Side-chain swaps in a minibinder against a TerB family protein

A phenylalanine on one of the target's helices marked the site, lying between a hydrophobic patch and a proline, with charged side chains nearby. The target was a tellurite resistance TerB family protein from Rhodobacterales, possibly a single domain of it, and the binder was 63 residues long. Every structure here was modelled, and every verdict on binding was a prediction drawn from those models, not a measurement.

Target sequence: MALFSRLRSGGGAPDTTIARAVLAPAVLTMAADGSVDRAELVQLNNVCGFSPIFGPLGPETVTRLVNEILNDLSKRGPHEVITEAAGKLSPALRETAFCFAMRIAMADGVLDDGEKAALSGTATRLELAPETFGKIVDVVAMMQRPATA

Starting binder: PDFIEILRKFLKKLRKFNFVDPDDPEDVYFALRFFRGDIGLSDDDLDELSREEFMKAYREVNQ

Predicted complex (target, then binder):
Amino acid sequence: MALFSRLRSGGGAPDTTIARAVLAPAVLTMAADGSVDRAELVQLNNVCGFSPIFGPLGPETVTRLVNEILNDLSKRGPHEVITEAAGKLSPALRETAFCFAMRIAMADGVLDDGEKAALSGTATRLELAPETFGKIVDVVAMMQRPATA
Amino acid sequence: PDFIEILRKFLKKLRKFNFVDPDDPEDVYFALRFFRGDIGLSDDDLDELSREEFMKAYREVNQ
């Protein structure tokens, strides 16, 4: 009895401030044509599930963060939301955020024009070095090659 | 078409989108990478394009 009590004793909900800021660029890009569907949300959770940032939170918490970010985007617009998120992130975590945005947008192996535009504006707001930007784009493209390559 | 003409057409294309700003040269510089095939640029064209060369062309298009 005492052992299970210690294993189950925990404080309140985990602090999600950094995770939310890392996730905001991906949500912006996913919603670039004005819609987010169930398949996109499932793909986002699949990508996030093995991350040190998101894995410990679990898929229900990640889904809640997505919905909170979508609500913010509808009320304040993408520039304000991304600028606020960038301000909460170290330069290293800004790079991480862009990696997630690229990987989630490339889930089907292609980017539409809305996603290309959103990723471009995001790279600027995250203040990415051009070399780092190039590396991320190339590596994600390599990861998402079709079997016919 | 030369790079100045490609860039002129590209800036018009970018105005159709909400989160990229063709009046911000940083946005345009990053966007070239994603749109390169659509606008007739190769990976080699982009690898050879320095930021300084891009800025010179960007200023020329907007004068």
């Amino acid at each position: 009895m005492a052992l299970f009590s210690r294993l189950r004793s925990g404080g309140g909900a985990p602090d999600t401030t950094i995770a939310r800021a890392v996730l905001a660029p991906a949500v912006l890009t996913m919603a670039a044509d004005g819609s987010v569907d169930r398949a996109e949300l499932v793909q986002l959770n699949n990508v996030c599930g093995f991350s040190p940032i998101f894995g410990p939170l679990g898929p229900e918490t990640v889904t809640r963060l997505v919905n909170e970010i979508l609500n913010d985007l509808s009320k304040r617009g993408p520039h304000e939301v991304i600028t606020e998120a960038a301000g909460k992130l170290s330069p290293a975590l800004r790079e991480t955020a862009f990696c997630f945005a690229m990987r989630i947008a490339m889930a089907d192996g292609v980017l539409d024009d809305g996603e290309k535009a959103a990723l471009s504006g995001t790279a600027t707001r995250l203040e990415l070095a051009p070399e780092t930007f190039g590396k991320i784009v190339d590596v994600v493209a390599m990861m998402q090659r079709p079997a016919t390559a | 078409p030369d790079f100045i003409e490609i860039l002129r057409k590209f800036l018009k294309k970018l105005r159709k989108f909400n989160f990229v700003d063709p009046d911000d040269p940083e946005d345009v510089y990053f966007a070239l990478r994603f749109f390169r095939g659509d606008i007739g640029l190769s990976d080699d064209d982009l690898d050879e394009l320095s930021r300084e060369e891009f800025m010179k062309a960007y200023r020329e298009v907007n004068q």

That phenylalanine was the target's Phe133. The binder's second helix lay across it, presenting Phe30, Arg33 and Phe34, while the preceding loop supplied Phe17 and Phe19. Each design was built on and compared with the best one so far, called the reference. Swaps are always in the binder.

In the Arg36Tyr design, predicted recognition of the target improved over the starting binder. Neither side chain at this second-helix position held a steady contact. Nearby, Arg33 reached the target's Val137, and the Phe34 backbone gained a hydrogen bond to target Lys116. Phe34 lost target Ser120, however, and Asp27 lost its backbone bond to target Thr124. Any benefit was presumably indirect. This became the reference.

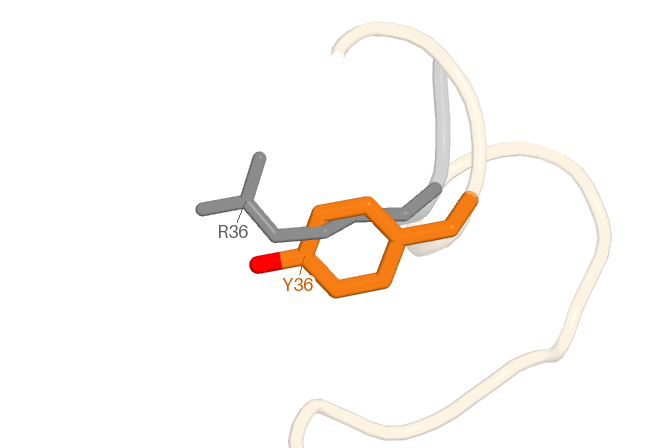
Arg36Tyr, with the old side chain gray and the new one orange; target residues, blue in close-ups, are too distant to appear here. Dashes in these pictures mark polar contacts in a single prediction; some don't hold up in repeat predictions, and the text doesn't count them.

Once Phe19His+Phe34Asp was made, the binder was predicted to grip far more loosely than the reference. Phe19 had nestled among the target's Leu28, Pro78, His79, Ile82 and Ala118, and Phe34 among its Met102, Leu111, Leu119, Phe133 and Val137. The variant had no reliable pose. Both swaps put polar groups into largely greasy surroundings, and this design could not separate their effects.

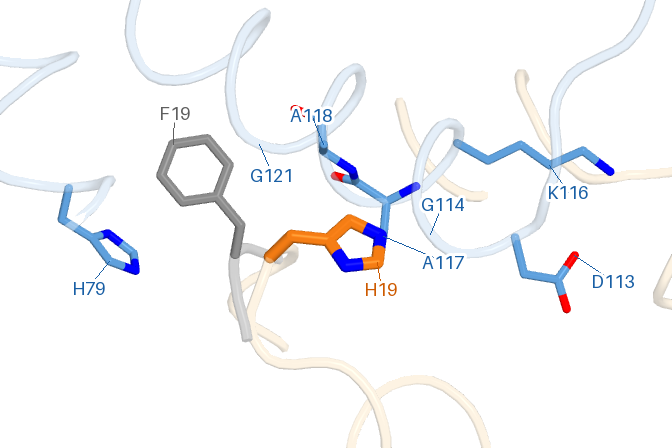
Phe19His laid onto the reference pose, near target His79, Ala117, Ala118 and Gly121.

With Phe34Tyr, predicted binding fell sharply. The model could no longer place the binder with confidence, although only a hydroxyl had been added. The hydrophobic pocket around Phe34 probably offered that group neither room nor a hydrogen-bonding partner.

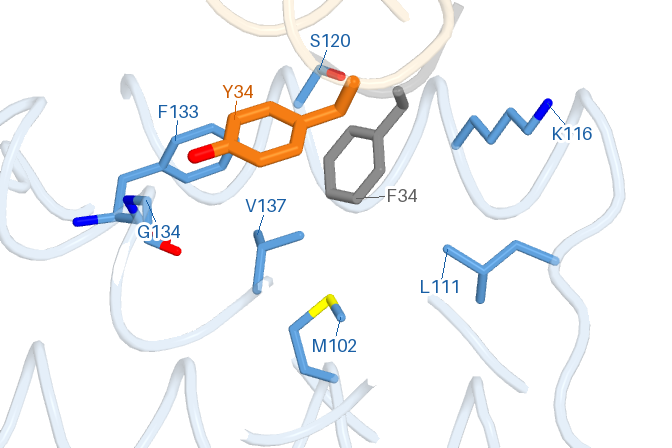
Phe34Tyr overlaid on the reference pose, among target Met102, Leu111, Phe133 and Val137.

In the Ala31Ser design, computed recognition about equalled the reference. Ala31, on the second helix, had only grazed the target's Ser120. Serine hydrogen-bonded to it, while Phe17 lost contact with target Gly114. The new bond may have merely replaced bonds to water, and the swap was not kept.

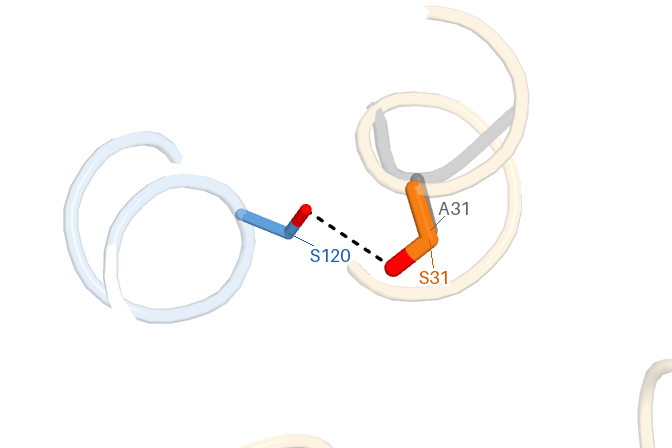
Ala31Ser beside target Ser120.

Once Lys13Tyr+Phe35Leu was made, the expected grip was far looser. Lys13, on the first helix, had formed a salt bridge with the target's Asp113, and Phe35, on the second, had rested against Asp113 and Lys116. No dependable pose emerged. Losing the charge, the flat ring or both could have been responsible.

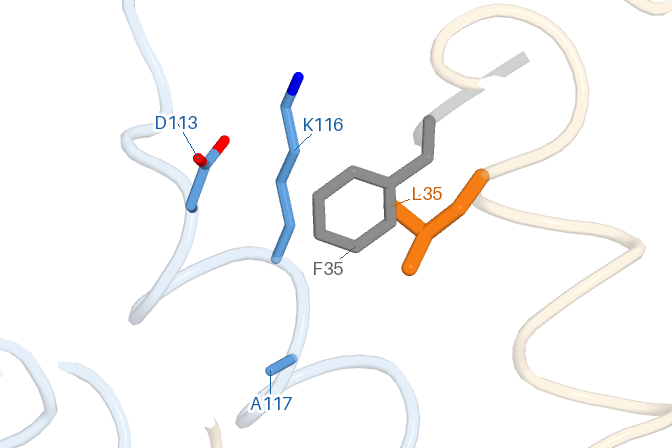
Phe35Leu with target Asp113, Lys116 and Ala117.

With Glu5Ala+Arg33Lys, predicted binding stayed about level. Position 5, on the first helix, made no lasting target contact in either form. Lys33 did what arginine had done, lying along the target's Phe133 and Val137 and pairing with its Asp138. A long chain with a positive tip seemed sufficient. The reference stood.

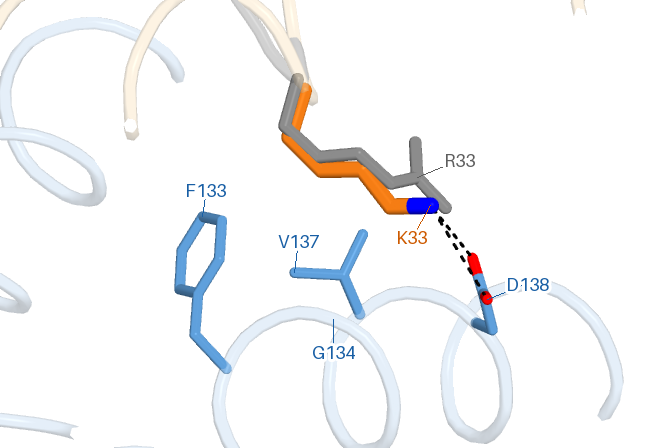
Arg33Lys against target Phe133, Val137 and Asp138.

In the Ala31Leu design, modelled recognition was far poorer. Leucine pressed on the target's Ser120, which alanine had only brushed, and Arg33 gained target Gly134. But the Lys13 salt bridge, the Phe17 contact with Gly114 and the Phe34 backbone bond all disappeared. Since serine had been tolerated, bulk probably wedged the surfaces apart.

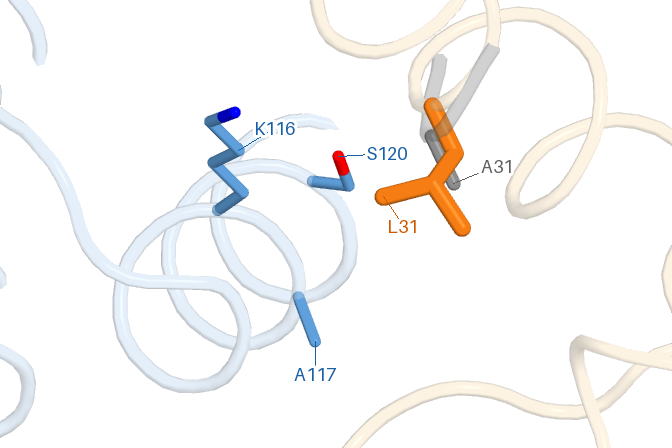
Ala31Leu near target Lys116, Ala117 and Ser120.

Once Phe35Gly was made, the predicted grip weakened greatly. The ring that had covered the target's Asp113 and Lys116 was gone, and no trustworthy pose remained. Glycine also tends to destabilize helices, so the cost may have come from both packing and fold.

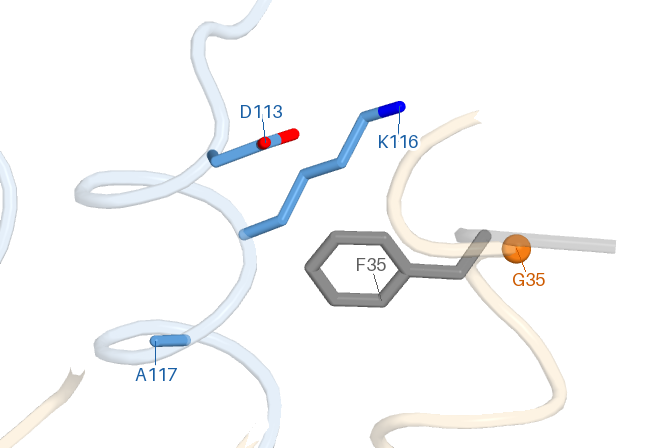
Phe35Gly facing target Asp113, Lys116 and Ala117.

With Phe17Leu+Glu26Arg, predicted binding rose greatly. In the loop, Leu17 kept phenylalanine's contacts with the target's Asp113 and Ala117 but not Gly114. On the second helix, Arg26 lay against target Thr124, which glutamate had scarcely reached, and Asp27 traded its packing on Thr124 for a restored backbone hydrogen bond. Leucine may have fitted better, or arginine may have helped seat the helix, but neither was tried alone. Both joined Tyr36 in the new reference.

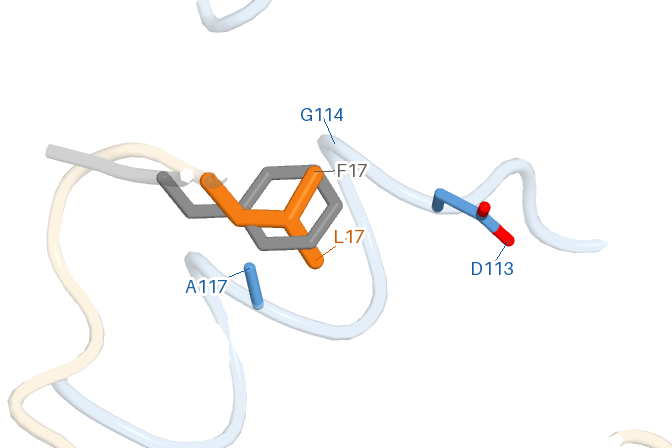
Phe17Leu beside target Asp113, Gly114 and Ala117.

In the Asp24Asn+Phe30Asn design, predicted recognition was much poorer. Loop position 24 only skimmed the target's Thr124 and Arg125, before and after. Phe30 had spread over target Ser120, Ala123, Thr124 and Phe133. Asn30 hydrogen-bonded to Thr124 but lost Ala123, and the backbone bonds from Asp27 and Phe34 went too, despite some new packing elsewhere. The missing ring was the likelier cause, though it was not isolated.

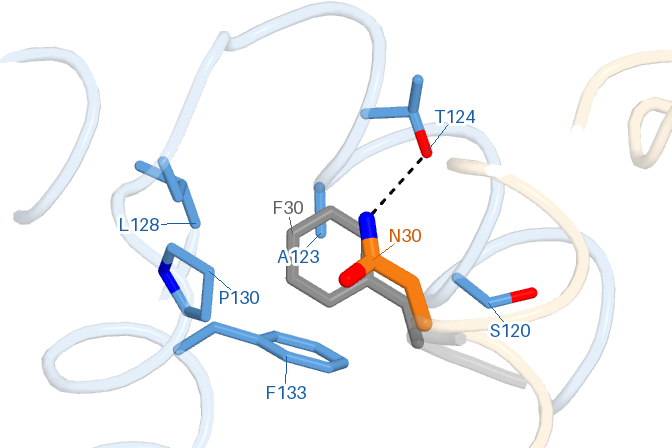
Phe30Asn among target Ser120, Ala123, Thr124 and Phe133.

Once Phe34Asp was made alone, the computed grip was far looser. The model found no convincing placement for a binder offering a short carboxylate to the pocket of target Met102, Leu111 and Leu119. Burying a charge is costly, and with the tyrosine result this suggested a pocket intolerant of polar groups. This swap could by itself have explained the earlier loss with Phe19His+Phe34Asp.

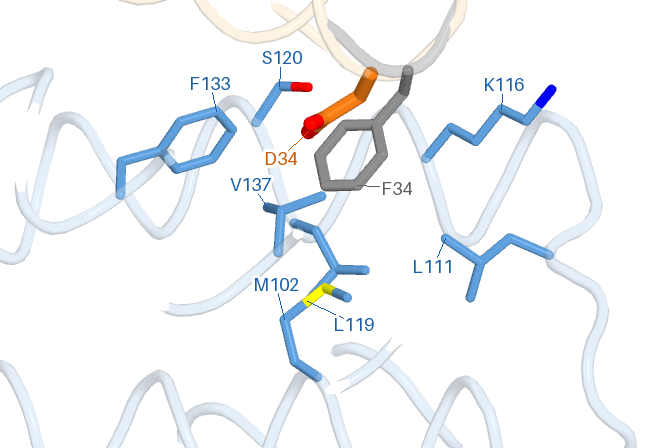
Phe34Asp superimposed on the reference pose, among target Met102, Leu111, Leu119, Phe133 and Val137.

With Asp24Asn+Arg33Lys, predicted binding held about steady. Asn24 stayed marginal, brushing only the target's Thr124, and Lys33 preserved arginine's contacts. Arg26 shifted from Thr124 to a hydrogen bond with the backbone of target Leu128. The design was not kept, but its tolerance of Asn24 pointed further to Phe30Asn as the source of the earlier drop.

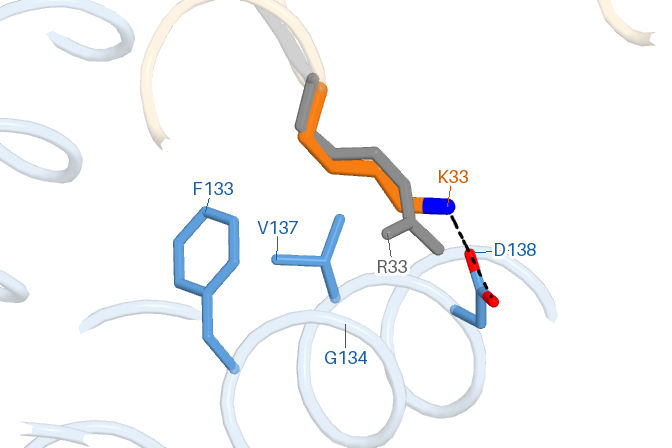
Arg33Lys alongside target Phe133, Gly134, Val137 and Asp138.

In the Asp27Ala+Arg33Asn design, expected recognition was poorer. Asp27 had hydrogen-bonded to the target's Thr124 and formed a salt bridge with its Arg125, whereas alanine simply touched Thr124. Asn33 kept target Phe133 but reached neither Val137 nor Asp138. The second helix thus lost a salt bridge at each position, and either loss may have mattered.

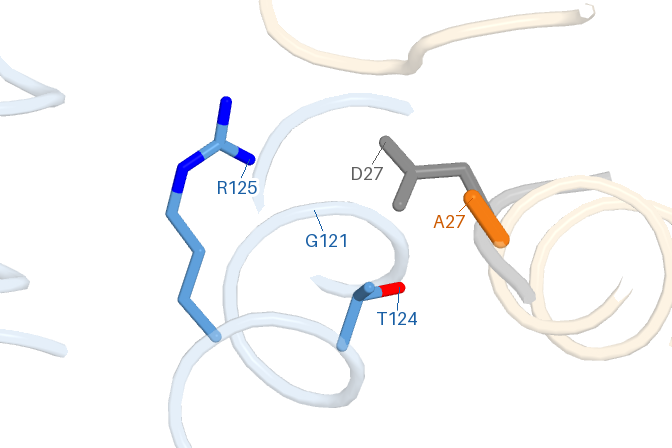
Asp27Ala near target Gly121, Thr124 and Arg125.

Once Phe19Gln+Asp24Glu was made, the binder was predicted to grip about as tightly as the reference. Gln19 kept the target's Pro78 and Ala118, gave up the rest of the ring's broad packing and hydrogen-bonded to the backbone of target Leu28. The longer Glu24 settled against target Thr124. These gains may have offset the lost packing. Neither swap was retained.

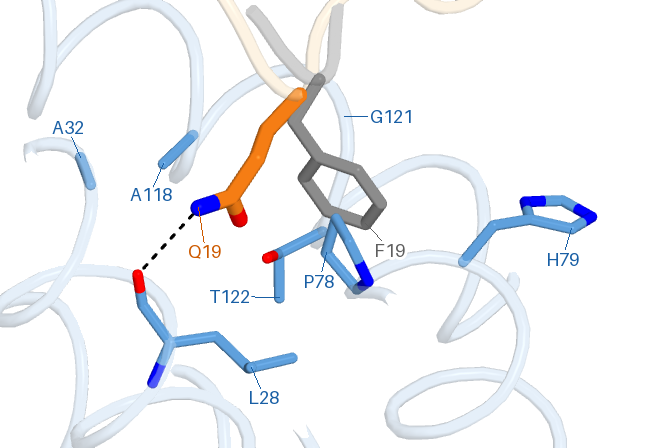
Phe19Gln among target Leu28, Pro78, His79 and Ala118.

With Arg33Lys alone, modelled binding stayed about where it was. Lysine again matched arginine against the target's Phe133, Val137 and Asp138. Phe30 and Arg51 of the binder picked up target Pro130 without evident benefit, and Arg33 was kept.

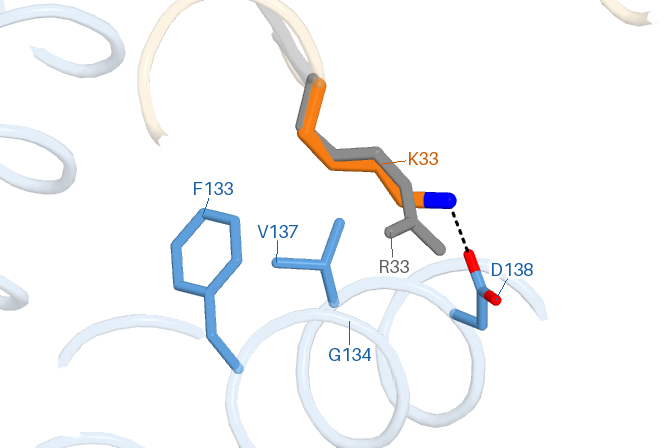
Arg33Lys next to target Phe133, Val137 and Asp138.

In the Lys12Glu design, predicted recognition roughly matched the reference. Neither residue at this first-helix position engaged the target steadily, which probably explained why reversing the charge mattered so little. The reference was unchanged.

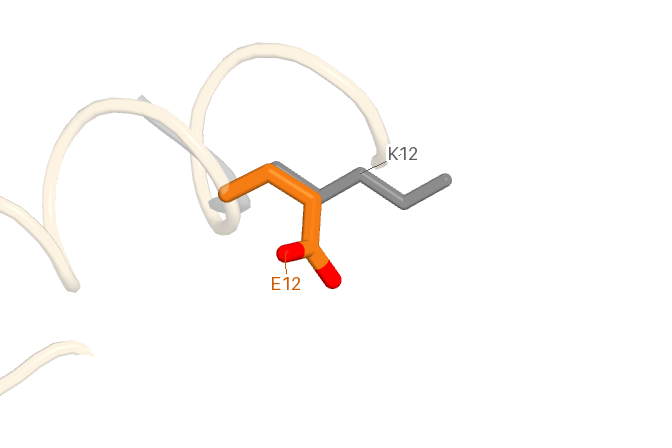
Lys12Glu, with no target residue near enough to draw.

Once Asn18Gln+Phe35Tyr was made, the predicted grip was looser. Loop position 18 remained peripheral, glancing off the target's Ala117 but no longer Ala118. Tyr35 stayed against target Lys116 and hydrogen-bonded to Asp113 instead of packing on it, while the Phe34 backbone bond to Lys116 was lost. New contacts from Phe19 and Phe30 did not compensate. The hydroxyl may have shifted the helix, though the two swaps were not separated.

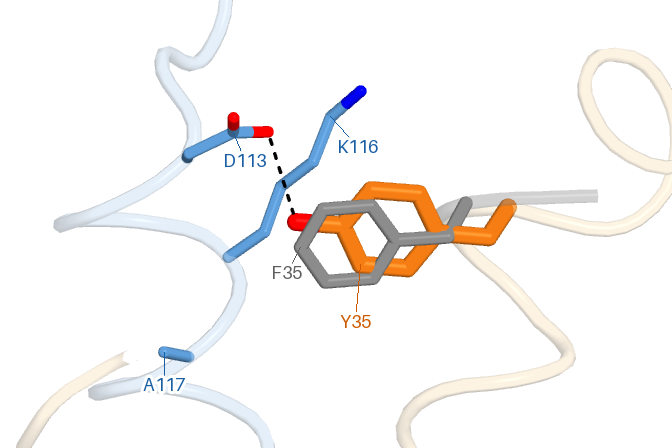
Phe35Tyr with target Asp113, Lys116 and Ala117.

The best design overall was Phe17Leu+Glu26Arg+Arg36Tyr, predicted to bind far better than the starting binder, with a confidently modelled interface.

Final binder: PDFIEILRKFLKKLRKLNFVDPDDPRDVYFALRFFYGDIGLSDDDLDELSREEFMKAYREVNQ

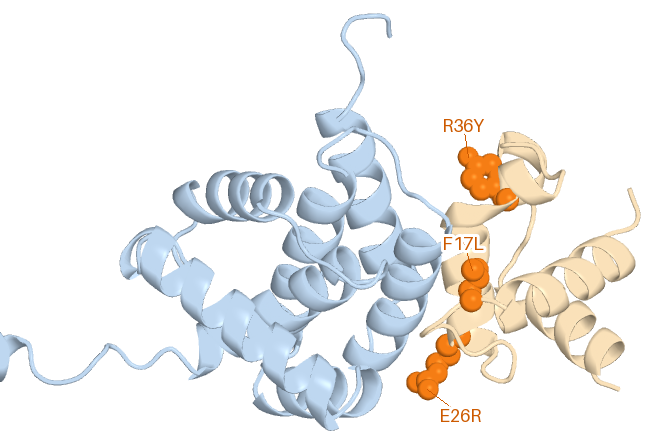
The whole final complex, with the target pale blue, the binder pale orange and the side chains that differ from the start as orange spheres.

The predictions favored an interface carried by phenylalanines on the binder's second helix: Phe34 in the pocket of target Met102, Leu111, Leu119, Phe133 and Val137, Phe30 over target Ala123 and Thr124, and Phe35 against target Asp113 and Lys116. Around them, the best design paired binder Lys13 with target Asp113, Asp27 with Arg125, Asp38 with Lys116 and Arg33 with Asp138, although no single swap tested the need for these bridges. Lysine served as well as arginine at 33.

The models also favored a small residue at binder position 31, leucine at 17 together with arginine at 26, and tyrosine at 36 for reasons the contacts left unclear. Position 19 accepted glutamine alongside Glu24, and positions 5, 12 and 24 appeared permissive. The changes to avoid, by these predictions, were a hydroxyl or negative charge at 34, bulk at 31 and glycine at 35, and probably also a small polar residue at 30 or stripping the charges from 27 and 33 together.